Biochemist: A lone tryptophan stands out at this site on the target, a DUF2867 domain-containing protein from Capnocytophaga.

The target sequence is MKNKLPNESVLNVSHKKYDYVDVFMKTIDDPKGKITPTDLGKAFFSKSSPKWVRWLMVFRDRVVSVFGLKTSQKDTNTDFQCEVGERMGVFEVFTKTDNEVVLGENDKHLDFRVSLFLQPNGQLKNIFIATVVTYNNRFGRLYFAIVKHFHRLIVPTMLNRIAKEMERKTKRSELM

The starting binder, a 72-residue minibinder, is MSAEFRALARFLMSRRAQRAFLRFVLRNNLSPGEAFNLLFQLMGLVLSGVSRRQQRRQRRQRRQRRRRRRRR

Here is the predicted structure of the unmutated complex.
Amino acid sequence: MKNKLPNESVLNVSHKKYDYVDVFMKTIDDPKGKITPTDLGKAFFSKSSPKWVRWLMVFRDRVVSVFGLKTSQKDTNTDFQCEVGERMGVFEVFTKTDNEVVLGENDKHLDFRVSLFLQPNGQLKNIFIATVVTYNNRFGRLYFAIVKHFHRLIVPTMLNRIAKEMERKTKRSELM
Amino acid sequence: MSAEFRALARFLMSRRAQRAFLRFVLRNNLSPGEAFNLLFQLMGLVLSGVSRRQQRRQRRQRRQRRRRRRRR
């Protein structure tokens, strides 16, 4: 029942040891092969929430910085191009290849990576979201012990939303 | 570890809390990036609160040990 990330991924989950790994996959139609890893990255960071939710996130950054916690002022980047080194919140684009975009962060408590991976499947594409984590201390382990349950519940829904966005783009391209 | 913290941890480990967060994400049409950034920020606040409490306890214990040694 576990999805397997292709060995071509830079995460190399078959040979590299991580403290935590999960992989989710969904297949979509892409008969003209137009969907790219950059499209996945842009869909992942789309600004689809209402203005008050985005305001709430800015307010929380101000509160967190008052307590001396890390914040990212680049969270509000409106011209995200999904290029290596760009940041959106806690995520940085670490690697982009012909098949995937790898997002992540190195933190004092844990390091994590998320791969948005495209695998050709004839006229279809398999879209993967894979997450790997390495714990740097006990607090990182505790942190992710809680977070992983939210993560595992949310990822299938988010993958479905990305898949629908990509199918919409493919249909739009055909009509033009 | 206080009873309030144990209650919070128990709640966060519950399916109820997890589904409530998913419902919030869906109701407000959060993107994957928005949802995960929010989740990370919320959990960071919880962890920082625990760390500050432990630092205060350690300072109190060290002060008490120094006072005992000086009075011997």

Structural biologist: Every structure and binding outcome here is computed, not measured. That tryptophan, the target's Trp52, belongs to a largely helical, hydrophobic surface met by the binder's three helices and a loop.

Biochemist: For tighter binding, is a candidate with alanine in place of both the binder's Val25 and Pro32 worth synthesizing?

Structural biologist: Likely yes; predicted binding improves greatly. In helix 2, Ala25 only grazes the target's Met158, which valine rested against. At the start of helix 3, Ala32 keeps the target's Phe44 and Met158 but loses Ile162. The binder's Ser31 trades a hydrogen bond to the target's Ser48 for one to Phe44's backbone. Smaller side chains may let the loop settle better, though neither mutation is isolated. This becomes the incumbent.

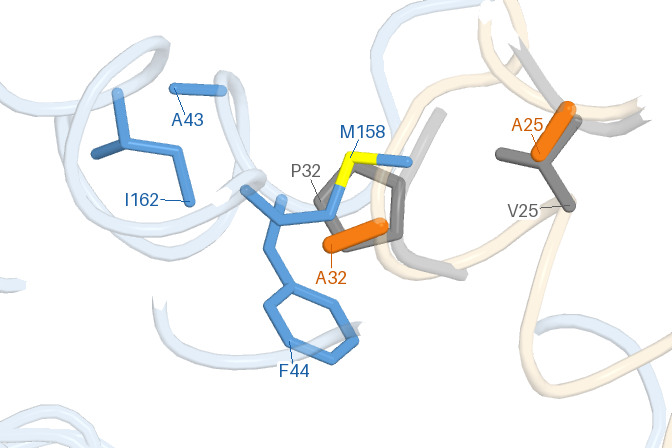
Alanine in place of Val25 and Pro32 near the target's Phe44 and Met158, with old side chains gray, new ones orange and target residues blue. These views use one predicted model apiece and draw its polar contacts as dashes; a bond that most other predictions lack is treated as absent in the text.

Biochemist: Do alanine in place of Phe40 and aspartate in place of Gln41 strengthen binding?

Structural biologist: No, predicted binding roughly matches the incumbent, which stays. In helix 3, Ala40 gives up the ring's contacts with the target's Phe91, Phe112 and Val147, touching Val90 instead. Asp41 forms a salt bridge with the target's Arg60. Either the effects cancel or both are small.

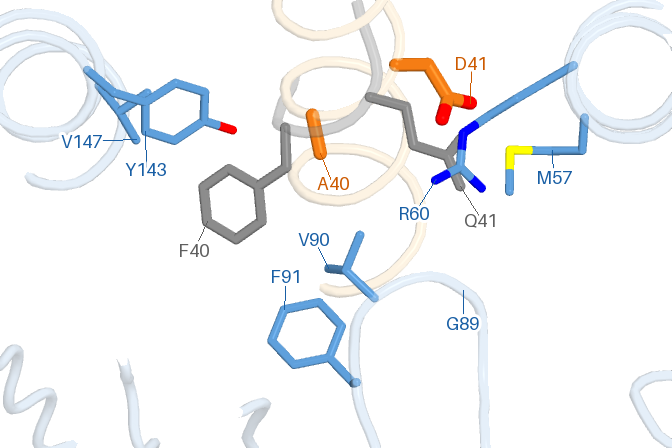
Alanine in place of Phe40 and aspartate in place of Gln41, near the target's Arg60, Val90 and Phe91.

Biochemist: Do threonine in place of Leu22 and arginine in place of Ala35 help or hurt?

Structural biologist: They hurt badly in the prediction, which finds no reliable binding arrangement. Leu22, in helix 2, lay against the target's Ile154 and Thr157, and Ala35 skimmed its Met158. A shorter polar residue or a bulky charge could each disrupt this greasy patch.

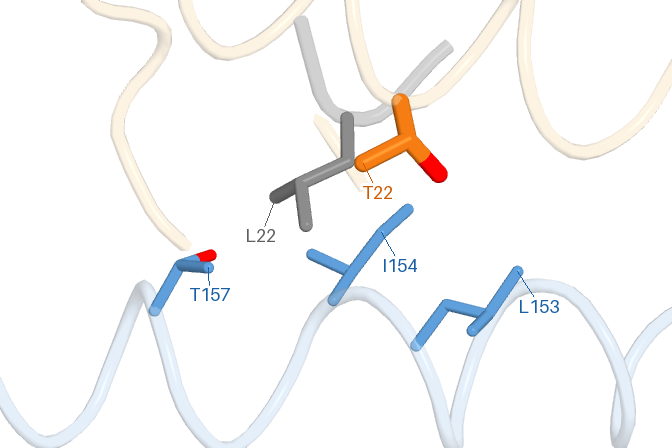
Threonine in place of Leu22, beside the target's Leu153, Ile154 and Thr157.

Biochemist: Is a candidate with asparagine in place of Gln18 and tryptophan in place of Phe24 a downgrade?

Structural biologist: Yes, a predicted downgrade. In helix 2, Asn18 keeps the target's His149 and Phe150 and adds Leu153, while Trp24 meets its Trp52 as phenylalanine did. The binder's Phe36 leaves the target's Phe44, but these contacts offer no clear explanation.

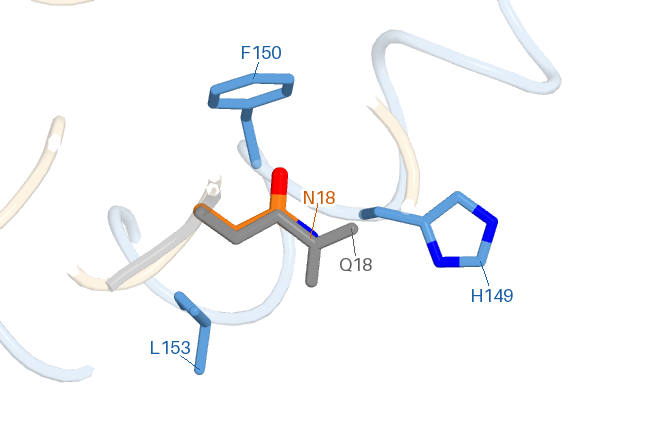
Asparagine in place of Gln18, beside the target's His149, Phe150 and Leu153.

Biochemist: With aspartate in place of Gln41 and glutamate in place of Arg57, does it bind less well?

Structural biologist: No, about as well, by prediction. Asp41 again pairs with the target's Arg60 and loses Val90, while binder position 57 has no lasting contact either way. The salt bridge apparently buys little.

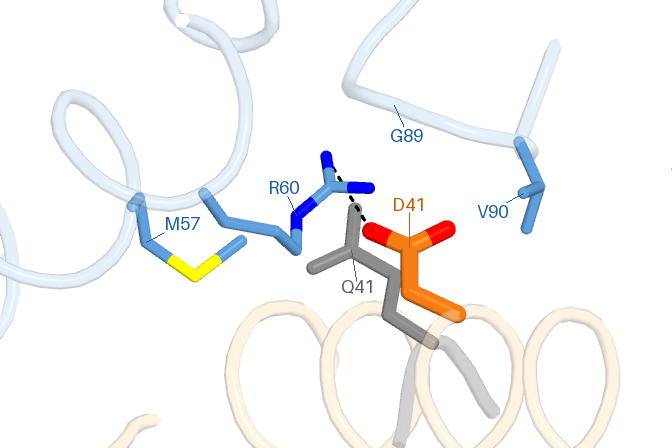
Aspartate in place of Gln41, near the target's Arg60 and Val90.

Biochemist: Would glutamine in place of Met13, isoleucine in place of Leu47 and glutamate in place of Ser51 merit synthesis?

Structural biologist: No, binding is expected to weaken. In helix 1, Met13 covered the target's Ile146 and His149; glutamine merely brushes Ile146. In helix 3, Ile47 adds the target's Leu142, and Glu51 gains a hydrogen bond to its His109. Lost hydrophobic cover may outweigh those gains.

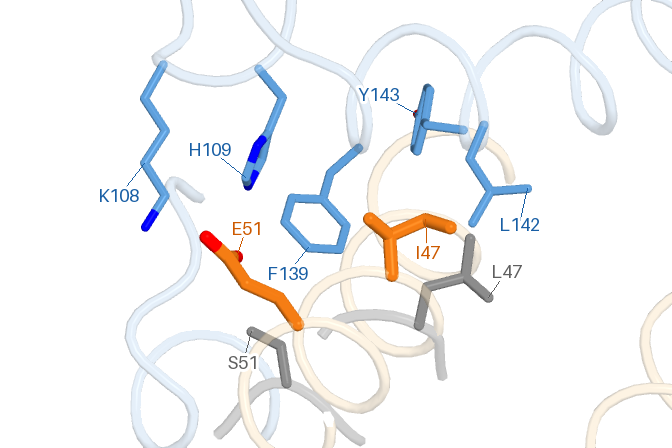
Isoleucine in place of Leu47 and glutamate in place of Ser51, near the target's His109, Phe139 and Tyr143.

Biochemist: Do alanine in place of Phe40 and asparagine in place of Gln61 bring stronger binding?

Structural biologist: No, computed binding is about level. Ala40 hardly reaches the target's Val90 and Tyr143, and binder position 61 stays off the interface. The large ring at 40 looks dispensable, although the binder's Leu38 may compensate by reaching the target's Met57.

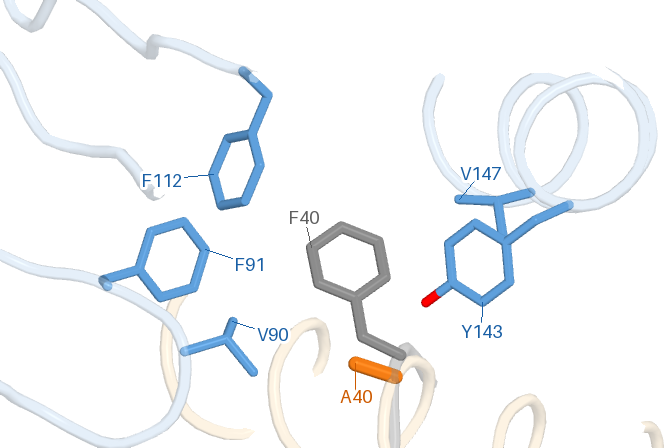
Alanine in place of Phe40, near the target's Val90, Phe91 and Tyr143.

Biochemist: Do tryptophan in place of Phe24 and isoleucine in place of Leu47 help or hurt?

Structural biologist: They hurt greatly in the model. Trp24 still meets the target's Trp52, and Ile47 its Phe139 and Tyr143, while the binder's Phe36 and Phe40 lose the target's Phe44 and Val147, respectively. A larger ring or a beta-branched helix residue might shift the fit, but the contacts hardly explain such a drop.

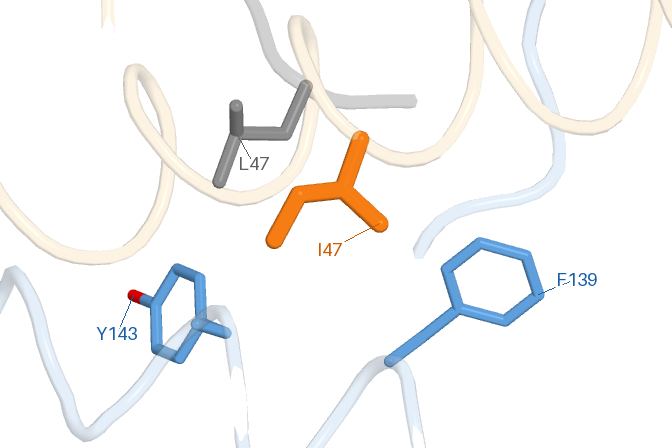
Isoleucine in place of Leu47, beside the target's Phe139 and Tyr143.

Biochemist: Should I count asparagine in place of Gln18, tryptophan in place of Phe24 and alanine in place of Met43 as a downgrade?

Structural biologist: Yes, a large predicted one. Asn18 and Trp24 keep their predecessors' partners. In helix 3, Met43 spanned the target's Tyr143, Ile146, Val147 and Phe150; alanine reaches only Tyr143. The first two mutations fared less badly without it, suggesting that the vacated space matters.

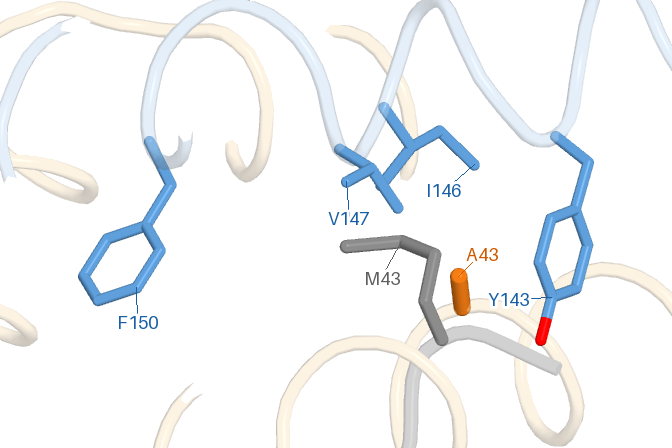
Alanine in place of Met43, near the target's Tyr143, Ile146, Val147 and Phe150.

Biochemist: Does binding suffer with glutamine in place of Phe5, serine in place of Leu39 and methionine in place of Leu47?

Structural biologist: Yes, predicted binding is far weaker. Gln5, in helix 1, loses the target's Leu142, and Ser39, in helix 3, loses its Phe150. Met47 keeps leucine's partners, so the polar replacements are the likelier causes.

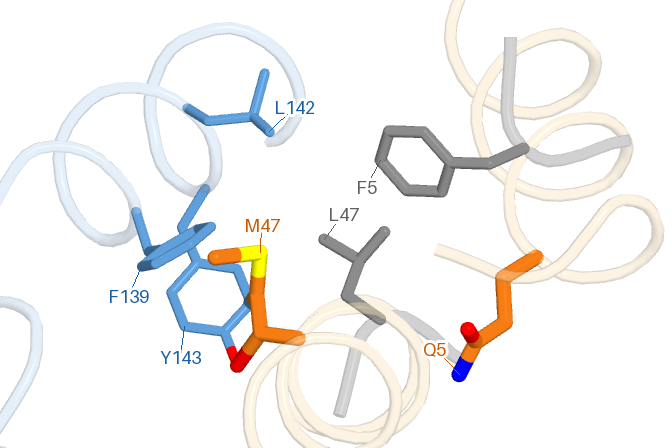
Glutamine in place of Phe5 and methionine in place of Leu47, near the target's Phe139, Leu142 and Tyr143.

Biochemist: Is a candidate with aspartate in place of Gln41 and alanine in place of Met43 worth making?

Structural biologist: No, it is predicted to bind worse. Asp41 bridges to the target's Arg60, while Ala43 again retains only Tyr143. Since Asp41 appeared in candidates that held level, losing methionine's long nonpolar chain is the probable cause.

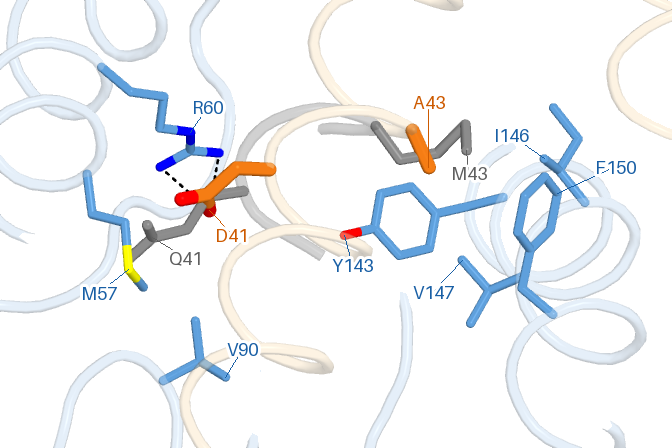
Aspartate in place of Gln41 and alanine in place of Met43, near the target's Arg60, Tyr143 and Phe150.

Biochemist: Do tyrosine in place of Asn37 and phenylalanine in place of Gly44 tighten binding?

Structural biologist: No, modelled binding weakens sharply. In helix 3, Asn37 hydrogen-bonded to the backbone of the target's Met88 and Val90; tyrosine bonds to its Asp61 instead. The new ring at binder position 44 reaches the target's Phe139. Lost backbone bonds or added bulk could be responsible.

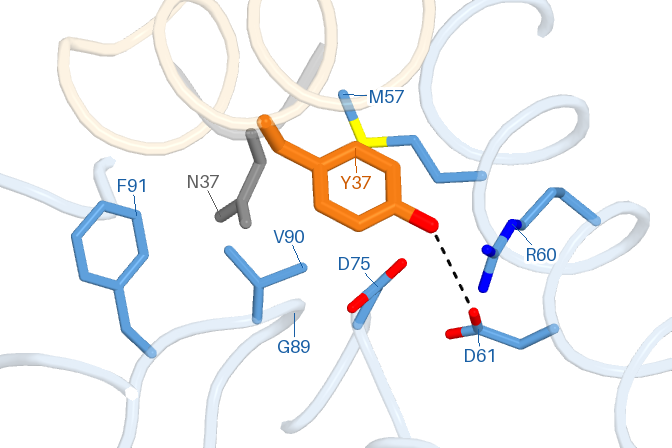
Tyrosine in place of Asn37, near the target's Asp61, Gly89 and Val90.

Biochemist: Do arginine in place of Ser31 and glutamine in place of Gly44 help or hurt?

Structural biologist: They hurt predicted binding. The loop's Ser31 hydrogen-bonded to the backbone of the target's Phe44 and Ser46. Arginine bonds to the target's Ala43 backbone and pairs with Glu165, but approaches the like-charged Arg161. Gln44 bonds to the target's Arg60 and Asp107. These new polar links may not repay disturbing the loop.

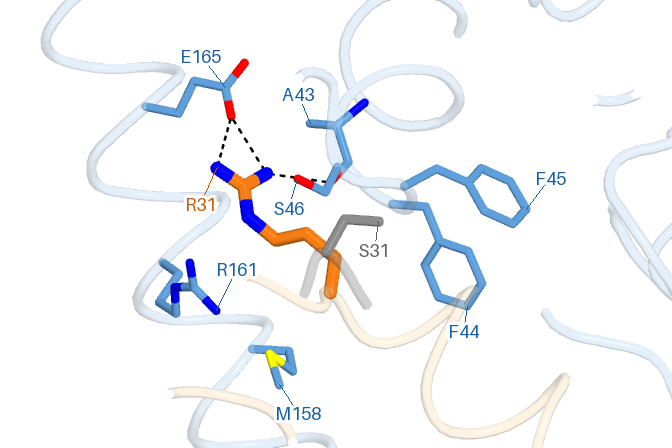
Arginine in place of Ser31, near the target's Phe44, Ser46, Arg161 and Glu165.

Biochemist: Are tyrosine in place of Phe21, leucine in place of Phe40 and phenylalanine in place of Gln41 a downgrade?

Structural biologist: No, a predicted upgrade, and the new incumbent. Tyr21, in helix 2, keeps the target's Phe150 and Ile154. Leu40 leaves the target's Phe91 and Phe112 but lies against Tyr143 and Val147. Phe41 spreads across the target's Leu56, Phe59 and Arg60. That broader nonpolar contact may help, though the credit cannot be divided.

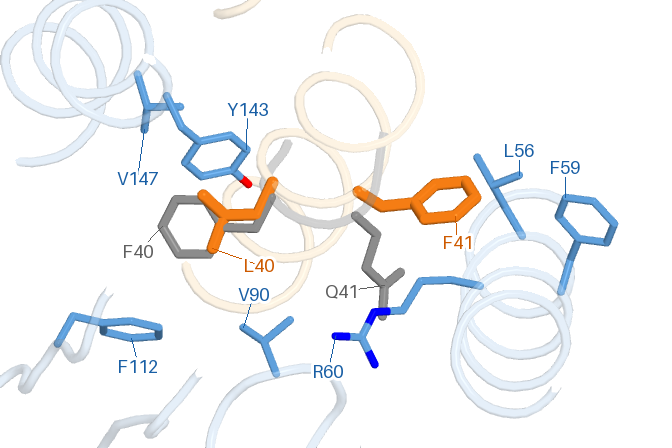
Leucine in place of Phe40 and phenylalanine in place of Gln41, near the target's Leu56, Phe59, Arg60 and Tyr143.

Biochemist: With asparagine in place of Gln18 and leucine in place of Phe36, does it bind less well?

Structural biologist: No, it is predicted to bind better and becomes the incumbent. Asn18 now hydrogen-bonds to the backbone of the target's His149. In helix 3, Leu36 keeps the target's Phe91 and Ile154 while releasing His151 and Val155. The new bond or an easier fit could explain it. Asn18's earlier setbacks both included Trp24, casting suspicion on the tryptophan.

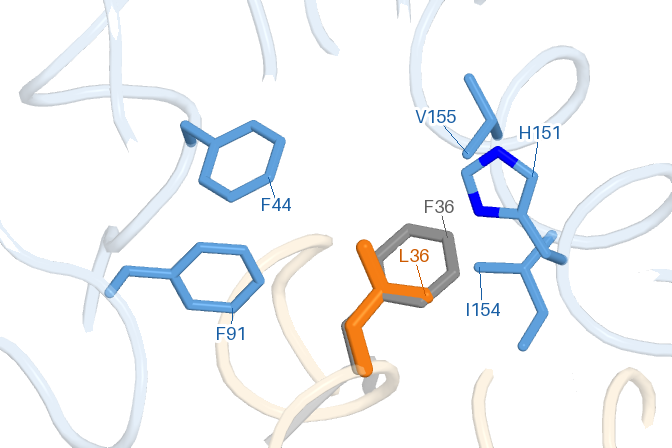
Leucine in place of Phe36, near the target's Phe91, His151, Ile154 and Val155.

Biochemist: Are isoleucine in place of Ala9, alanine in place of Leu40 and glutamate in place of Ser51 worth synthesizing?

Structural biologist: Probably not; predicted binding looks unchanged. Ile9, in helix 1, sits more fully on the target's Ile146, and Glu51 reaches its Phe139. Ala40 exchanges the target's Tyr143 and Val147 for Val90, and the binder's Phe5 loses the target's Leu142. Gains and losses may balance.

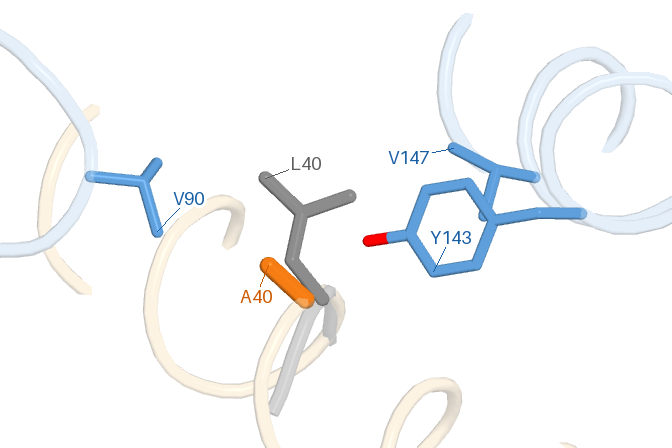
Alanine in place of Leu40, near the target's Val90, Tyr143 and Val147.

Biochemist: Which design comes out best, and what does this target want?

Structural biologist: The incumbent, carrying Asn18, Tyr21, Ala25, Ala32, Leu36, Leu40 and Phe41, has a confidently modelled interface and far better predicted binding than the start.

Its sequence is MSAEFRALARFLMSRRANRAYLRFALRNNLSAGEALNLLLFLMGLVLSGVSRRQQRRQRRQRRQRRRRRRRR

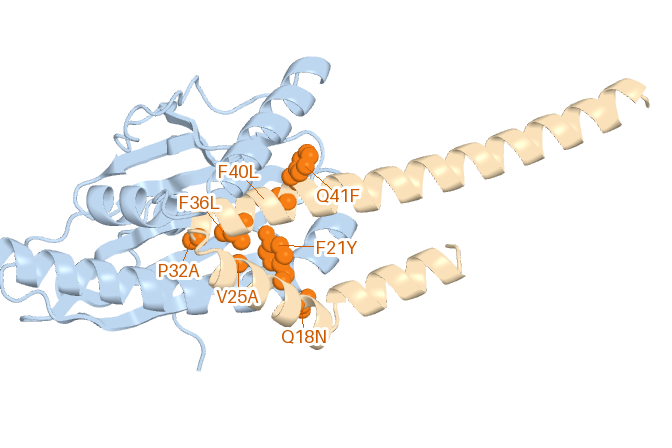
The final complex, with the target pale blue, the binder pale orange and side chains that differ from the start as orange spheres.

Structural biologist: The predictions favor hydrophobic cover along the target's surface from Phe139 to Met158, supplied by the binder's Phe5, Leu12, Met13, Tyr21, Leu22, Leu39, Leu47 and, with the clearest evidence, Met43. They also favor small polar residues that bond to the target's backbone: Asn18, Asn29, Ser31 and Asn37.

With the caveat that mutations came in groups, they lean toward alanine at binder positions 25 and 32, leucine at 36, and phenylalanine at 24 and 41, facing the target's Trp52 and Arg60, respectively. Position 40 tolerates several nonpolar sizes. They argue against shrinking Met43, making the hydrophobic contacts polar, enlarging positions 24, 31, 37 or 44, using isoleucine at 47, or counting on an added salt bridge to improve binding.